# Editing an antibody Fv against a Muldoonvirus DUF7320 protein

The antibody Fv covered a set of β-strands and adjoining loops on its target, a DUF7320 domain-containing protein from Muldoonvirus. This surface combined aromatic and acidic side chains with exposed backbone available for hydrogen bonding. All structures and binding effects described here were predicted computationally, and none was measured.

Target sequence: MITDKSFTIEEFAQKSNQLIQEVVKRMNERNERVTIQVERTGFAQYDIIAQEQGFTYGVTISRQKDGRVTTNRFYGA

Starting Fv: VH: QVQLQESGPGLVAPSQSLSITCTVSGFSLTKYAINWVRQPPGKGLEWLGMILVSGNASYNSALKSRLSISKDNSKSQVFLKMNSLHTDDTARYYCARAMYRKKEYWGQGTTLTVSS VL: DIVLTQSPASLSASVGETVTITCRASGNINKNLAWYQQKQGKSPQLLVYYTNRLIDGVPSRFSGSGSGTQYSLKINSLQPEDFGSYYCQHREEYTFTFGGGTKLEIK

Here is the predicted structure of the unmutated complex.
């Protein structure tokens, strides 16, 4: 999920659980029977990982240099 | 223990067809996708295709016209078929279980030689 | 279709050295790149996915980086067990493509 909001590092740290849960909700909407794992992969970066049709995919939540929070999908992980 | 084992004819003449079987144990084909990969002697890896839990498959576009992947969930077997063989199809053929929880499993591979 | 070009094709290095292997994609692959290691006579083993996510059990001396069309695998302080072949791989929804490989040999 891409947001229009810009976060300071401190704001991102405080709100990161909410952002993760929003992504988890969207993954469940895409994939009704998904096993979801959350992994911190950087200072302001998280991976939320699911399996679909026996094939693993994920979403990365990242705070960018300009403070925007982005989500990006990746496949086959 | 998760295991995958490939088996095939070993030697096949050009223009004929190949069938290689991947027999799996320690997991169910109803839960994991399976990849096929080959490696010619002394050369690199080439992805051939993947079969999903549903039984639908995707293929390397360069080989798609000659490839077919299917499975039998009850026998724990995945089948790779390739038509119109060339000597360039000589390779070691692997099956691999798609990654889950950062674990990916490969068979040992089986060698196919295409020669007159 | 995406084509991956690895360089160098062959590399000689000594134990303790740091090496970098590169992988260039013919188009933007949005960090959907994995790295495999294959030791002689063995099946390939996945080391890295999504550019820089290490598989459990892979030593921290391995690191991946890159974006867009340019990616690399760095191996710090080479150990004897690190010699072998390395392949990058593009991962797309249900479709994979390997690079041509890099053979890492002991000097």

Residues were numbered sequentially along each chain. Each mutant was made from, and compared with, the best design so far, termed the incumbent.

## 1. Heavy-chain V53L

This edit lengthened heavy-chain Val53 in CDR-H2, which rested against target Gln53 and shared a backbone-to-backbone hydrogen bond with it. The mutant ranked lower than the starting design. No reliable pose emerged, but leucine may have fitted poorly where the backbones met.

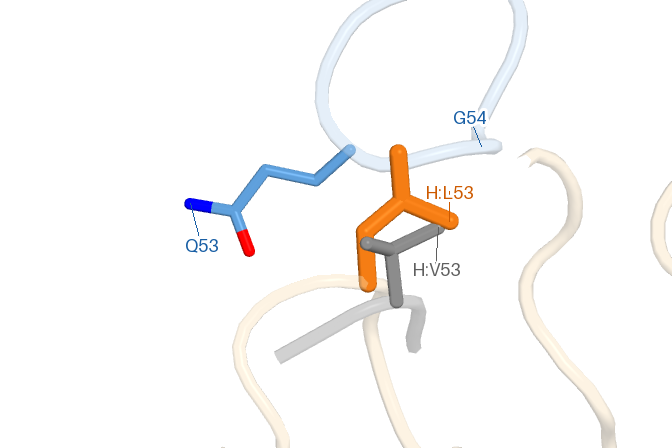
Heavy-chain V53L is shown with the old side chain in gray, the new one in orange, and target Gln53 and Gly54 in blue. Dashes in these pictures mark polar contacts in a single prediction; a bond that most other predictions lack is treated as absent in the text.

## 2. Light-chain R53H and F96H

Histidine replaced light-chain Arg53 and Phe96. The arginine had formed a salt bridge with target Asp47, hydrogen-bonded to Thr60 and touched Thr41, while the phenylalanine lay against target Phe55 and Gly76. The pair ranked far lower and could not be placed with confidence. Short, mostly neutral histidine probably could not sustain the salt bridge, although neither edit was tested alone.

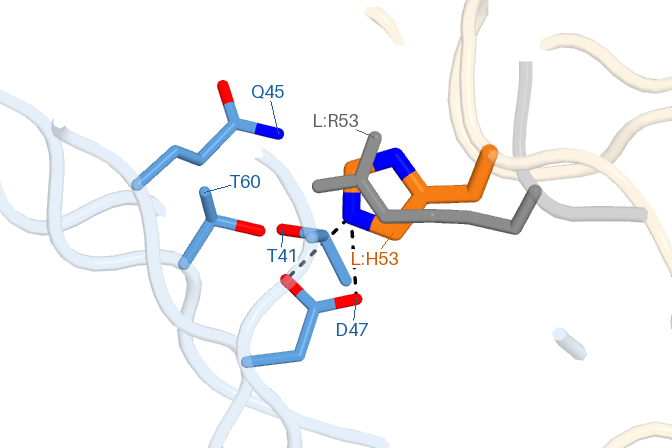
Light-chain R53H is shown with target Thr41, Gln45, Asp47 and Thr60.

## 3. Heavy-chain M99S

Heavy-chain Met99 in CDR-H3, here changed to serine, had contacted target Ala77 and hydrogen-bonded through its backbone to target Thr56. Serine ranked lower, with an uncertain pose. It offered the same backbone groups, so the loss of methionine's nonpolar reach was a plausible cause.

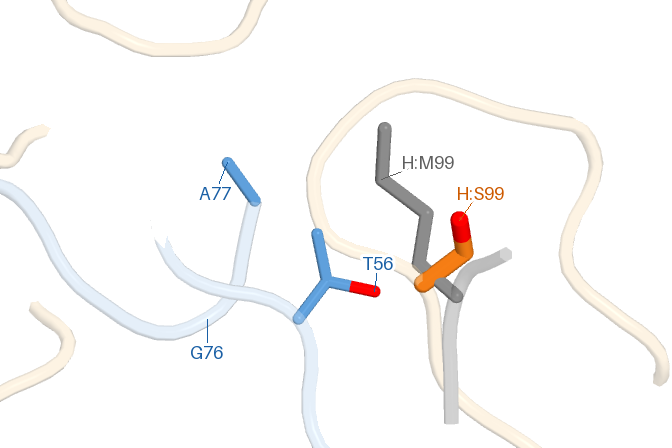
Heavy-chain M99S is overlaid on the incumbent's pose beside target Thr56, Gly76 and Ala77.

## 4. Heavy-chain A33W and light-chain N32M

Before these edits, heavy-chain Ala33 sat against target Gly54, their backbones hydrogen-bonded. Light-chain Asn32 touched target Phe74 and hydrogen-bonded to the Tyr75 backbone. This mutant ranked far lower and gave no dependable complex. Tryptophan might have crowded the target loop, and methionine lacked asparagine's amide, but their effects could not be separated.

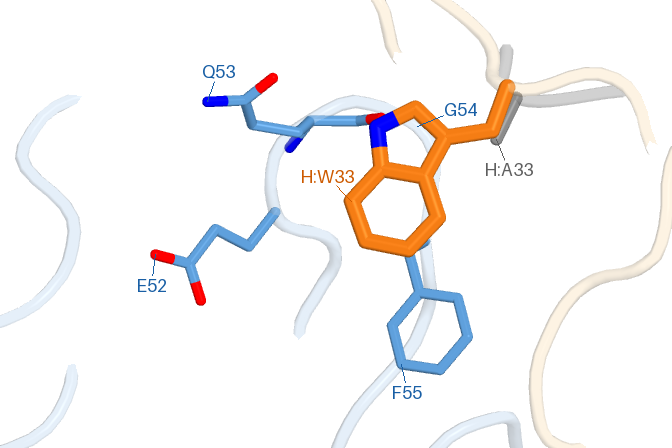
Heavy-chain A33W is overlaid on the incumbent's pose beside target Glu52, Gln53, Gly54 and Phe55.

## 5. Heavy-chain A33G

This edit removed the methyl group of heavy-chain Ala33, the CDR-H1 residue lying against target Gly54. The mutant ranked higher and became the incumbent. Glycine gave up that packing but kept the backbone hydrogen bond, and heavy-chain Leu52 gained contact with target Phe55. Removing the side chain may have let the target loop settle more comfortably.

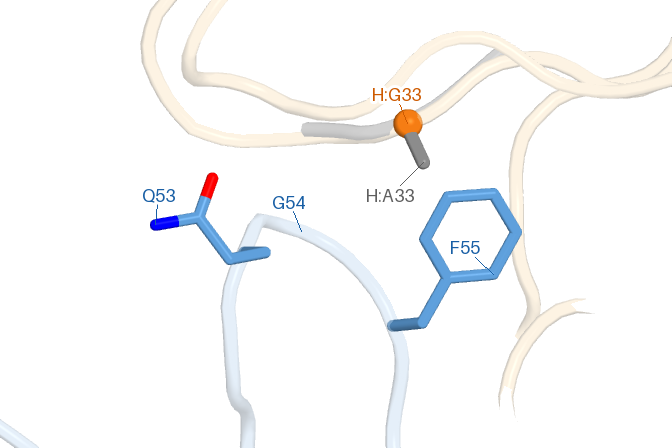
Heavy-chain A33G is shown with target Gln53, Gly54 and Phe55.

## 6. Heavy-chain V53A

Alanine shortened heavy-chain Val53, the packing and backbone partner of target Gln53. The result ranked far lower, and its pose was unresolved. Taken with V53L, this suggested that valine's size and β-branched shape suited the site.

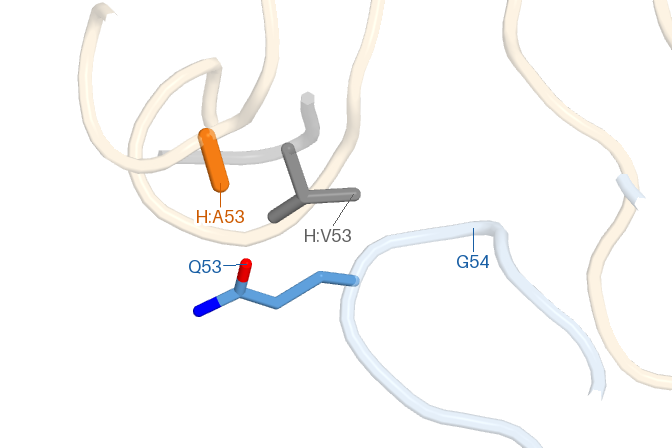
Heavy-chain V53A is shown with target Gln53 and Gly54.

## 7. Heavy-chain G33F and K102R

These edits altered heavy-chain Gly33, backbone-bonded to target Gly54, and heavy-chain Lys102, salt-bridged to target Glu39. Together they ranked far lower, without a trustworthy pose. Arginine preserved the positive charge, making phenylalanine's bulk the likelier, though unproven, cause.

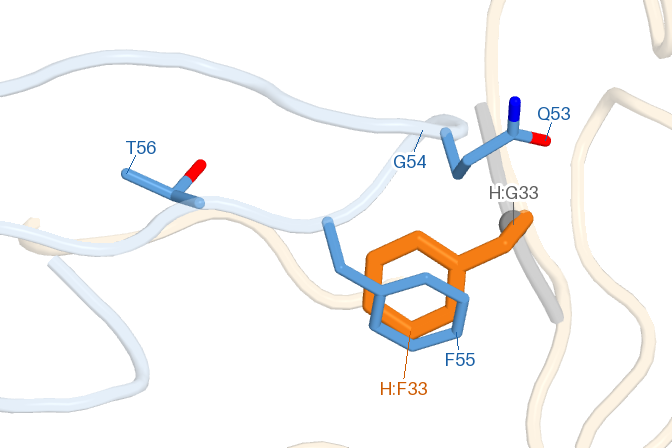
Heavy-chain G33F is overlaid on the incumbent's pose beside target Gln53, Gly54, Phe55 and Thr56.

## 8. Light-chain E93G

Glycine replaced light-chain Glu93 in CDR-L3, which leaned on target Tyr75 and lay near the similarly charged target Glu52. Ranking higher, this mutant became the incumbent, with heavy-chain A33G retained. The new glycine only grazed Tyr75, and light-chain Tyr49 lost its packing against target Phe74. Relief of charge repulsion, perhaps with added loop flexibility, may have outweighed these losses.

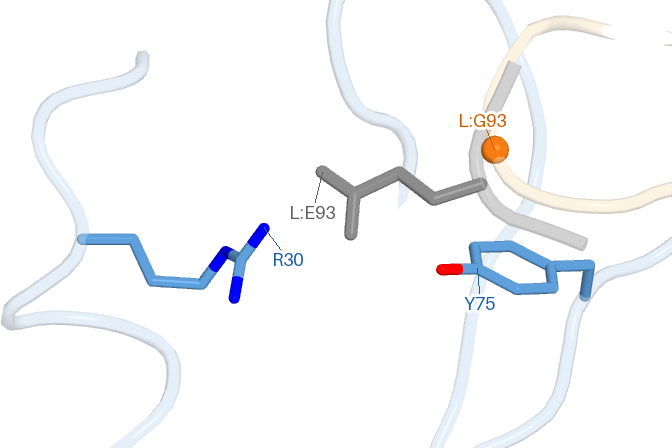
Light-chain E93G is shown with target Arg30 and Tyr75.

## 9. Light-chain N32D

Light-chain Asn32, which now touched target Tyr75 and hydrogen-bonded to its backbone, was changed to aspartate. The mutant ranked far lower. No convincing pose was found. Aspartate has nearly the same shape but is charged and lacks a side-chain hydrogen-bond donor, so the site probably favored the neutral amide.

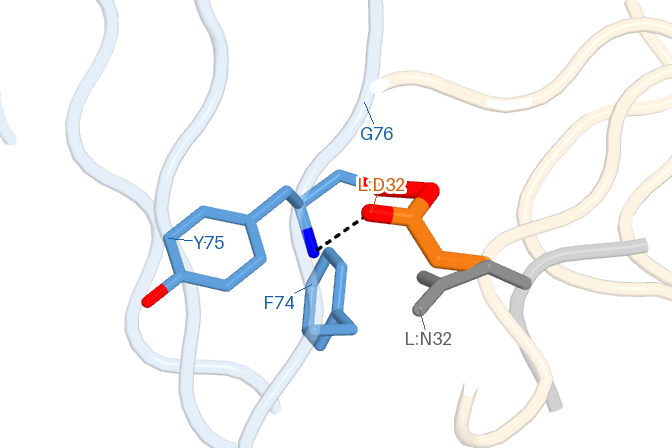
Light-chain N32D is shown with target Phe74, Tyr75 and Gly76.

## 10. Heavy-chain Y32F and light-chain Y49H

Both edited tyrosines had made only glancing contacts: heavy-chain Tyr32 with target Gln51 and Gly54, and light-chain framework Tyr49 with target Glu39, Ile49, Phe74, Gly76 and Ala77. The combination ranked lower. Phenylalanine kept its predecessor's contacts, whereas histidine no longer reached Glu39 or Ile49. Heavy-chain Arg101 also lost a hydrogen bond to target Gln37, and light-chain Arg53 its packing against target Thr41. These indirect losses may have mattered, but could not be assigned to either edit.

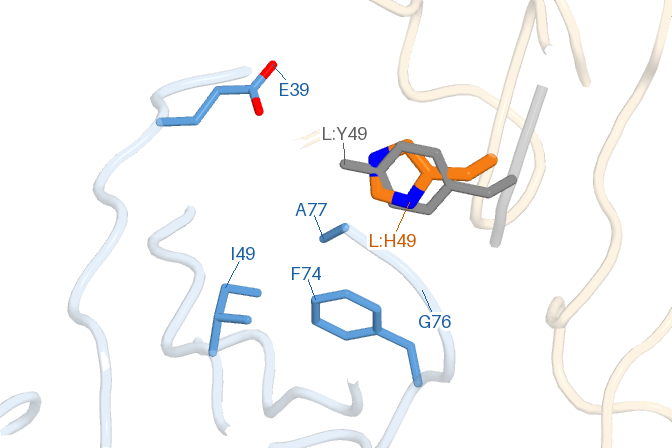
Light-chain Y49H is shown with target Glu39, Ile49, Phe74, Gly76 and Ala77.

## 11. Heavy-chain I51L and S54N

These CDR-H2 edits replaced heavy-chain Ile51, which brushed target Phe55, and heavy-chain Ser54, which hydrogen-bonded to target Gln53 through backbone and side chain. The mutant ranked higher, and both edits were carried into the new incumbent. Leucine remained marginal, while asparagine kept the hydrogen bonding and also packed against Gln53. That closer fit possibly outweighed contacts lost elsewhere: the backbone hydrogen bond from heavy-chain Lys31 to target Gln51, and the packing of light-chain Arg53 and Phe96 against target Thr41 and Phe55, respectively.

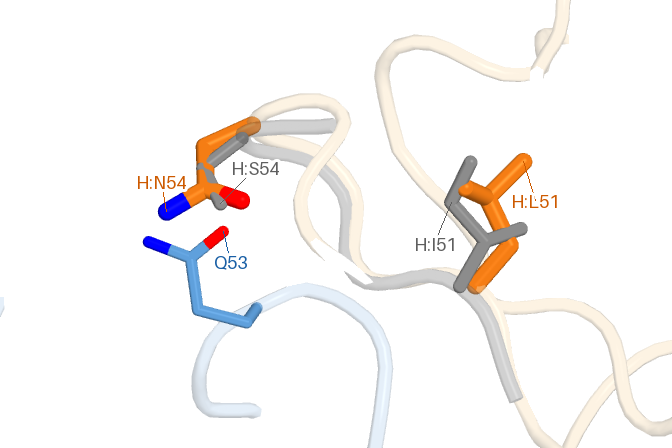
Heavy-chain S54N and I51L are shown with target Gln53.

## 12. Heavy-chain G33Y

Tyrosine was introduced at heavy-chain Gly33, whose backbone paired with that of target Gly54. It ranked far lower and left the complex poorly defined. This single edit supported the inference that the position had no room for an aromatic ring, consistent with the tryptophan and phenylalanine mutants.

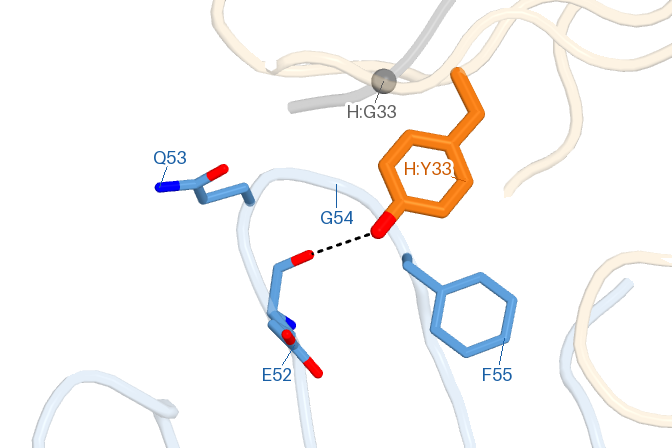
Heavy-chain G33Y is shown with target Glu52, Gln53, Gly54 and Phe55.

## 13. Heavy-chain G33A and L51I

The starting residues were restored at heavy-chain Gly33, bonded to target Gly54, and heavy-chain Leu51, which skimmed target Phe55. The double reversion ranked far lower. Alanine kept the backbone bond and again pressed against Gly54, while isoleucine made no consistent target contact. Light-chain Arg91 gained packing against target Gly76, but light-chain Tyr94 lost its hydrogen bond to the target Glu52 backbone. The restored methyl group may have shifted the target loop, although this mutant alone could not distinguish the edits.

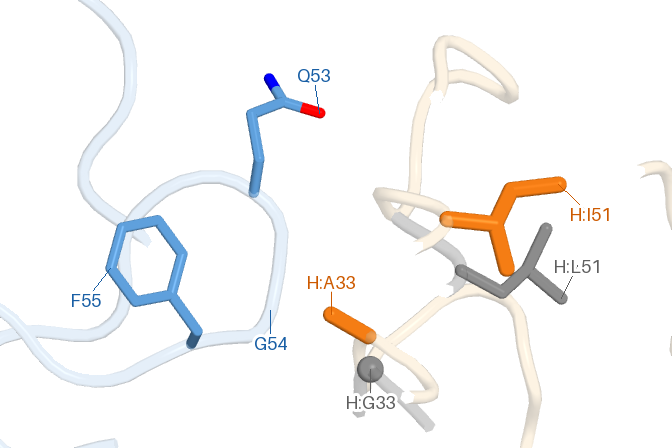
Heavy-chain G33A and L51I are shown with target Gln53, Gly54 and Phe55.

## 14. Heavy-chain L51I

Here only heavy-chain Leu51, at the fringe of target Phe55, was reverted. The mutant ranked about the same, and the incumbent was kept. Isoleucine made similarly faint contact. This indifference pointed to heavy-chain S54N as the source of the gain in mutant 11, and to G33A as the main cost in mutant 13.

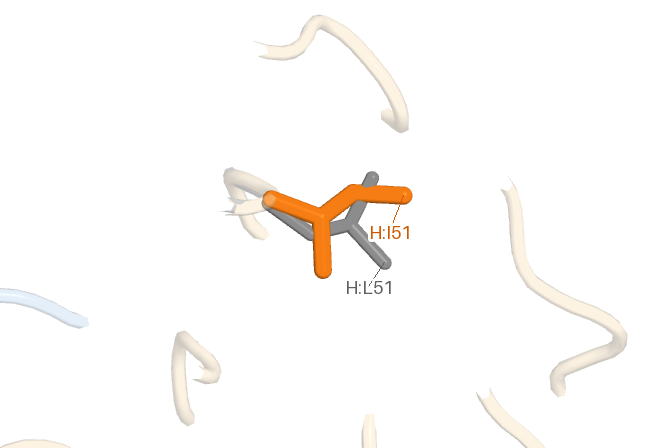
Heavy-chain L51I is shown, with no target residue close enough to be drawn.

## 15. Light-chain R91Y

Tyrosine replaced light-chain Arg91 in CDR-L3, which hydrogen-bonded to the backbones of target Thr56 and Gly76 and lay against Tyr75 and Ala77. The mutant ranked far lower, with no reliable placement. A rigid phenol probably could not reproduce arginine's bridge between separate stretches of target backbone.

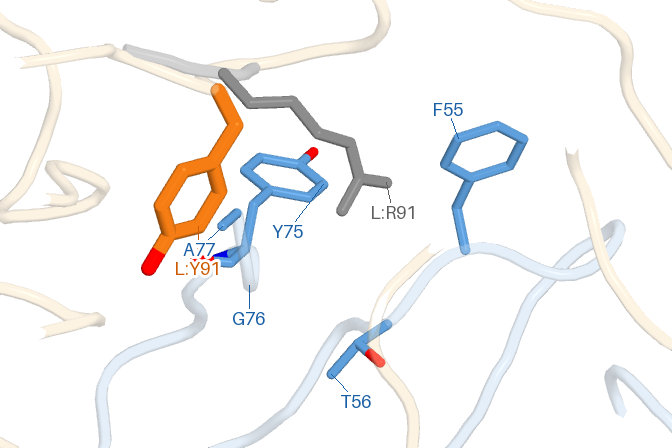
Light-chain R91Y is overlaid on the incumbent's pose beside target Phe55, Thr56, Tyr75, Gly76 and Ala77.

## Final design and target preferences

Mutant 11 was the best design overall and ranked far higher than the start. It carried heavy-chain A33G, I51L and S54N, and light-chain E93G.

Final Fv: VH: QVQLQESGPGLVAPSQSLSITCTVSGFSLTKYGINWVRQPPGKGLEWLGMLLVNGNASYNSALKSRLSISKDNSKSQVFLKMNSLHTDDTARYYCARAMYRKKEYWGQGTTLTVSS VL: DIVLTQSPASLSASVGETVTITCRASGNINKNLAWYQQKQGKSPQLLVYYTNRLIDGVPSRFSGSGSGTQYSLKINSLQPEDFGSYYCQHREGYTFTFGGGTKLEIK

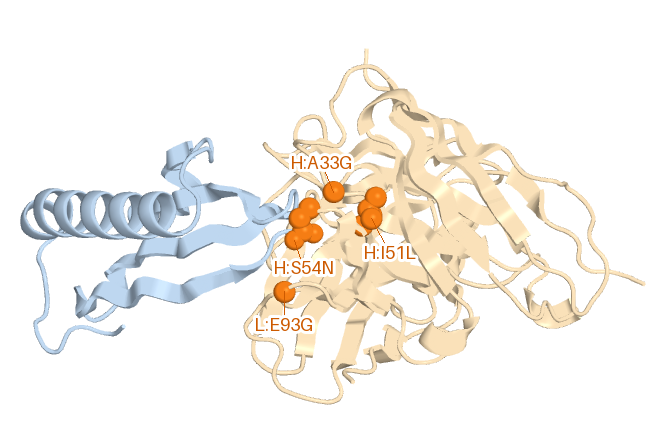
The final complex is shown with the target in pale blue, the binder in pale orange, and side chains differing from the start as orange spheres.

The predictions favored close backbone pairing with the target's Gln53–Gly54 loop. On the heavy chain, this meant glycine at 33, valine rather than leucine or alanine at 53, and asparagine at 54, whereas position 51 accepted leucine or isoleucine. Heavy-chain Met99 was preferred to serine beside target Thr56.

Around target Tyr75–Ala77, the predictions favored side chains able to donate hydrogen bonds to backbone, namely light-chain Asn32 and Arg91. Heavy-chain Met50 and light-chain Tyr94 covered target Phe55, and light-chain Tyr50 covered target Phe74. Heavy-chain Lys102 and light-chain Arg53 supplied positive charges opposite target Glu39 and Asp47, respectively, although no mutant isolated their contributions.

The models argued against bulk at heavy-chain 33, acidic residues at light-chain 32 and 93, and tyrosine in place of light-chain Arg91.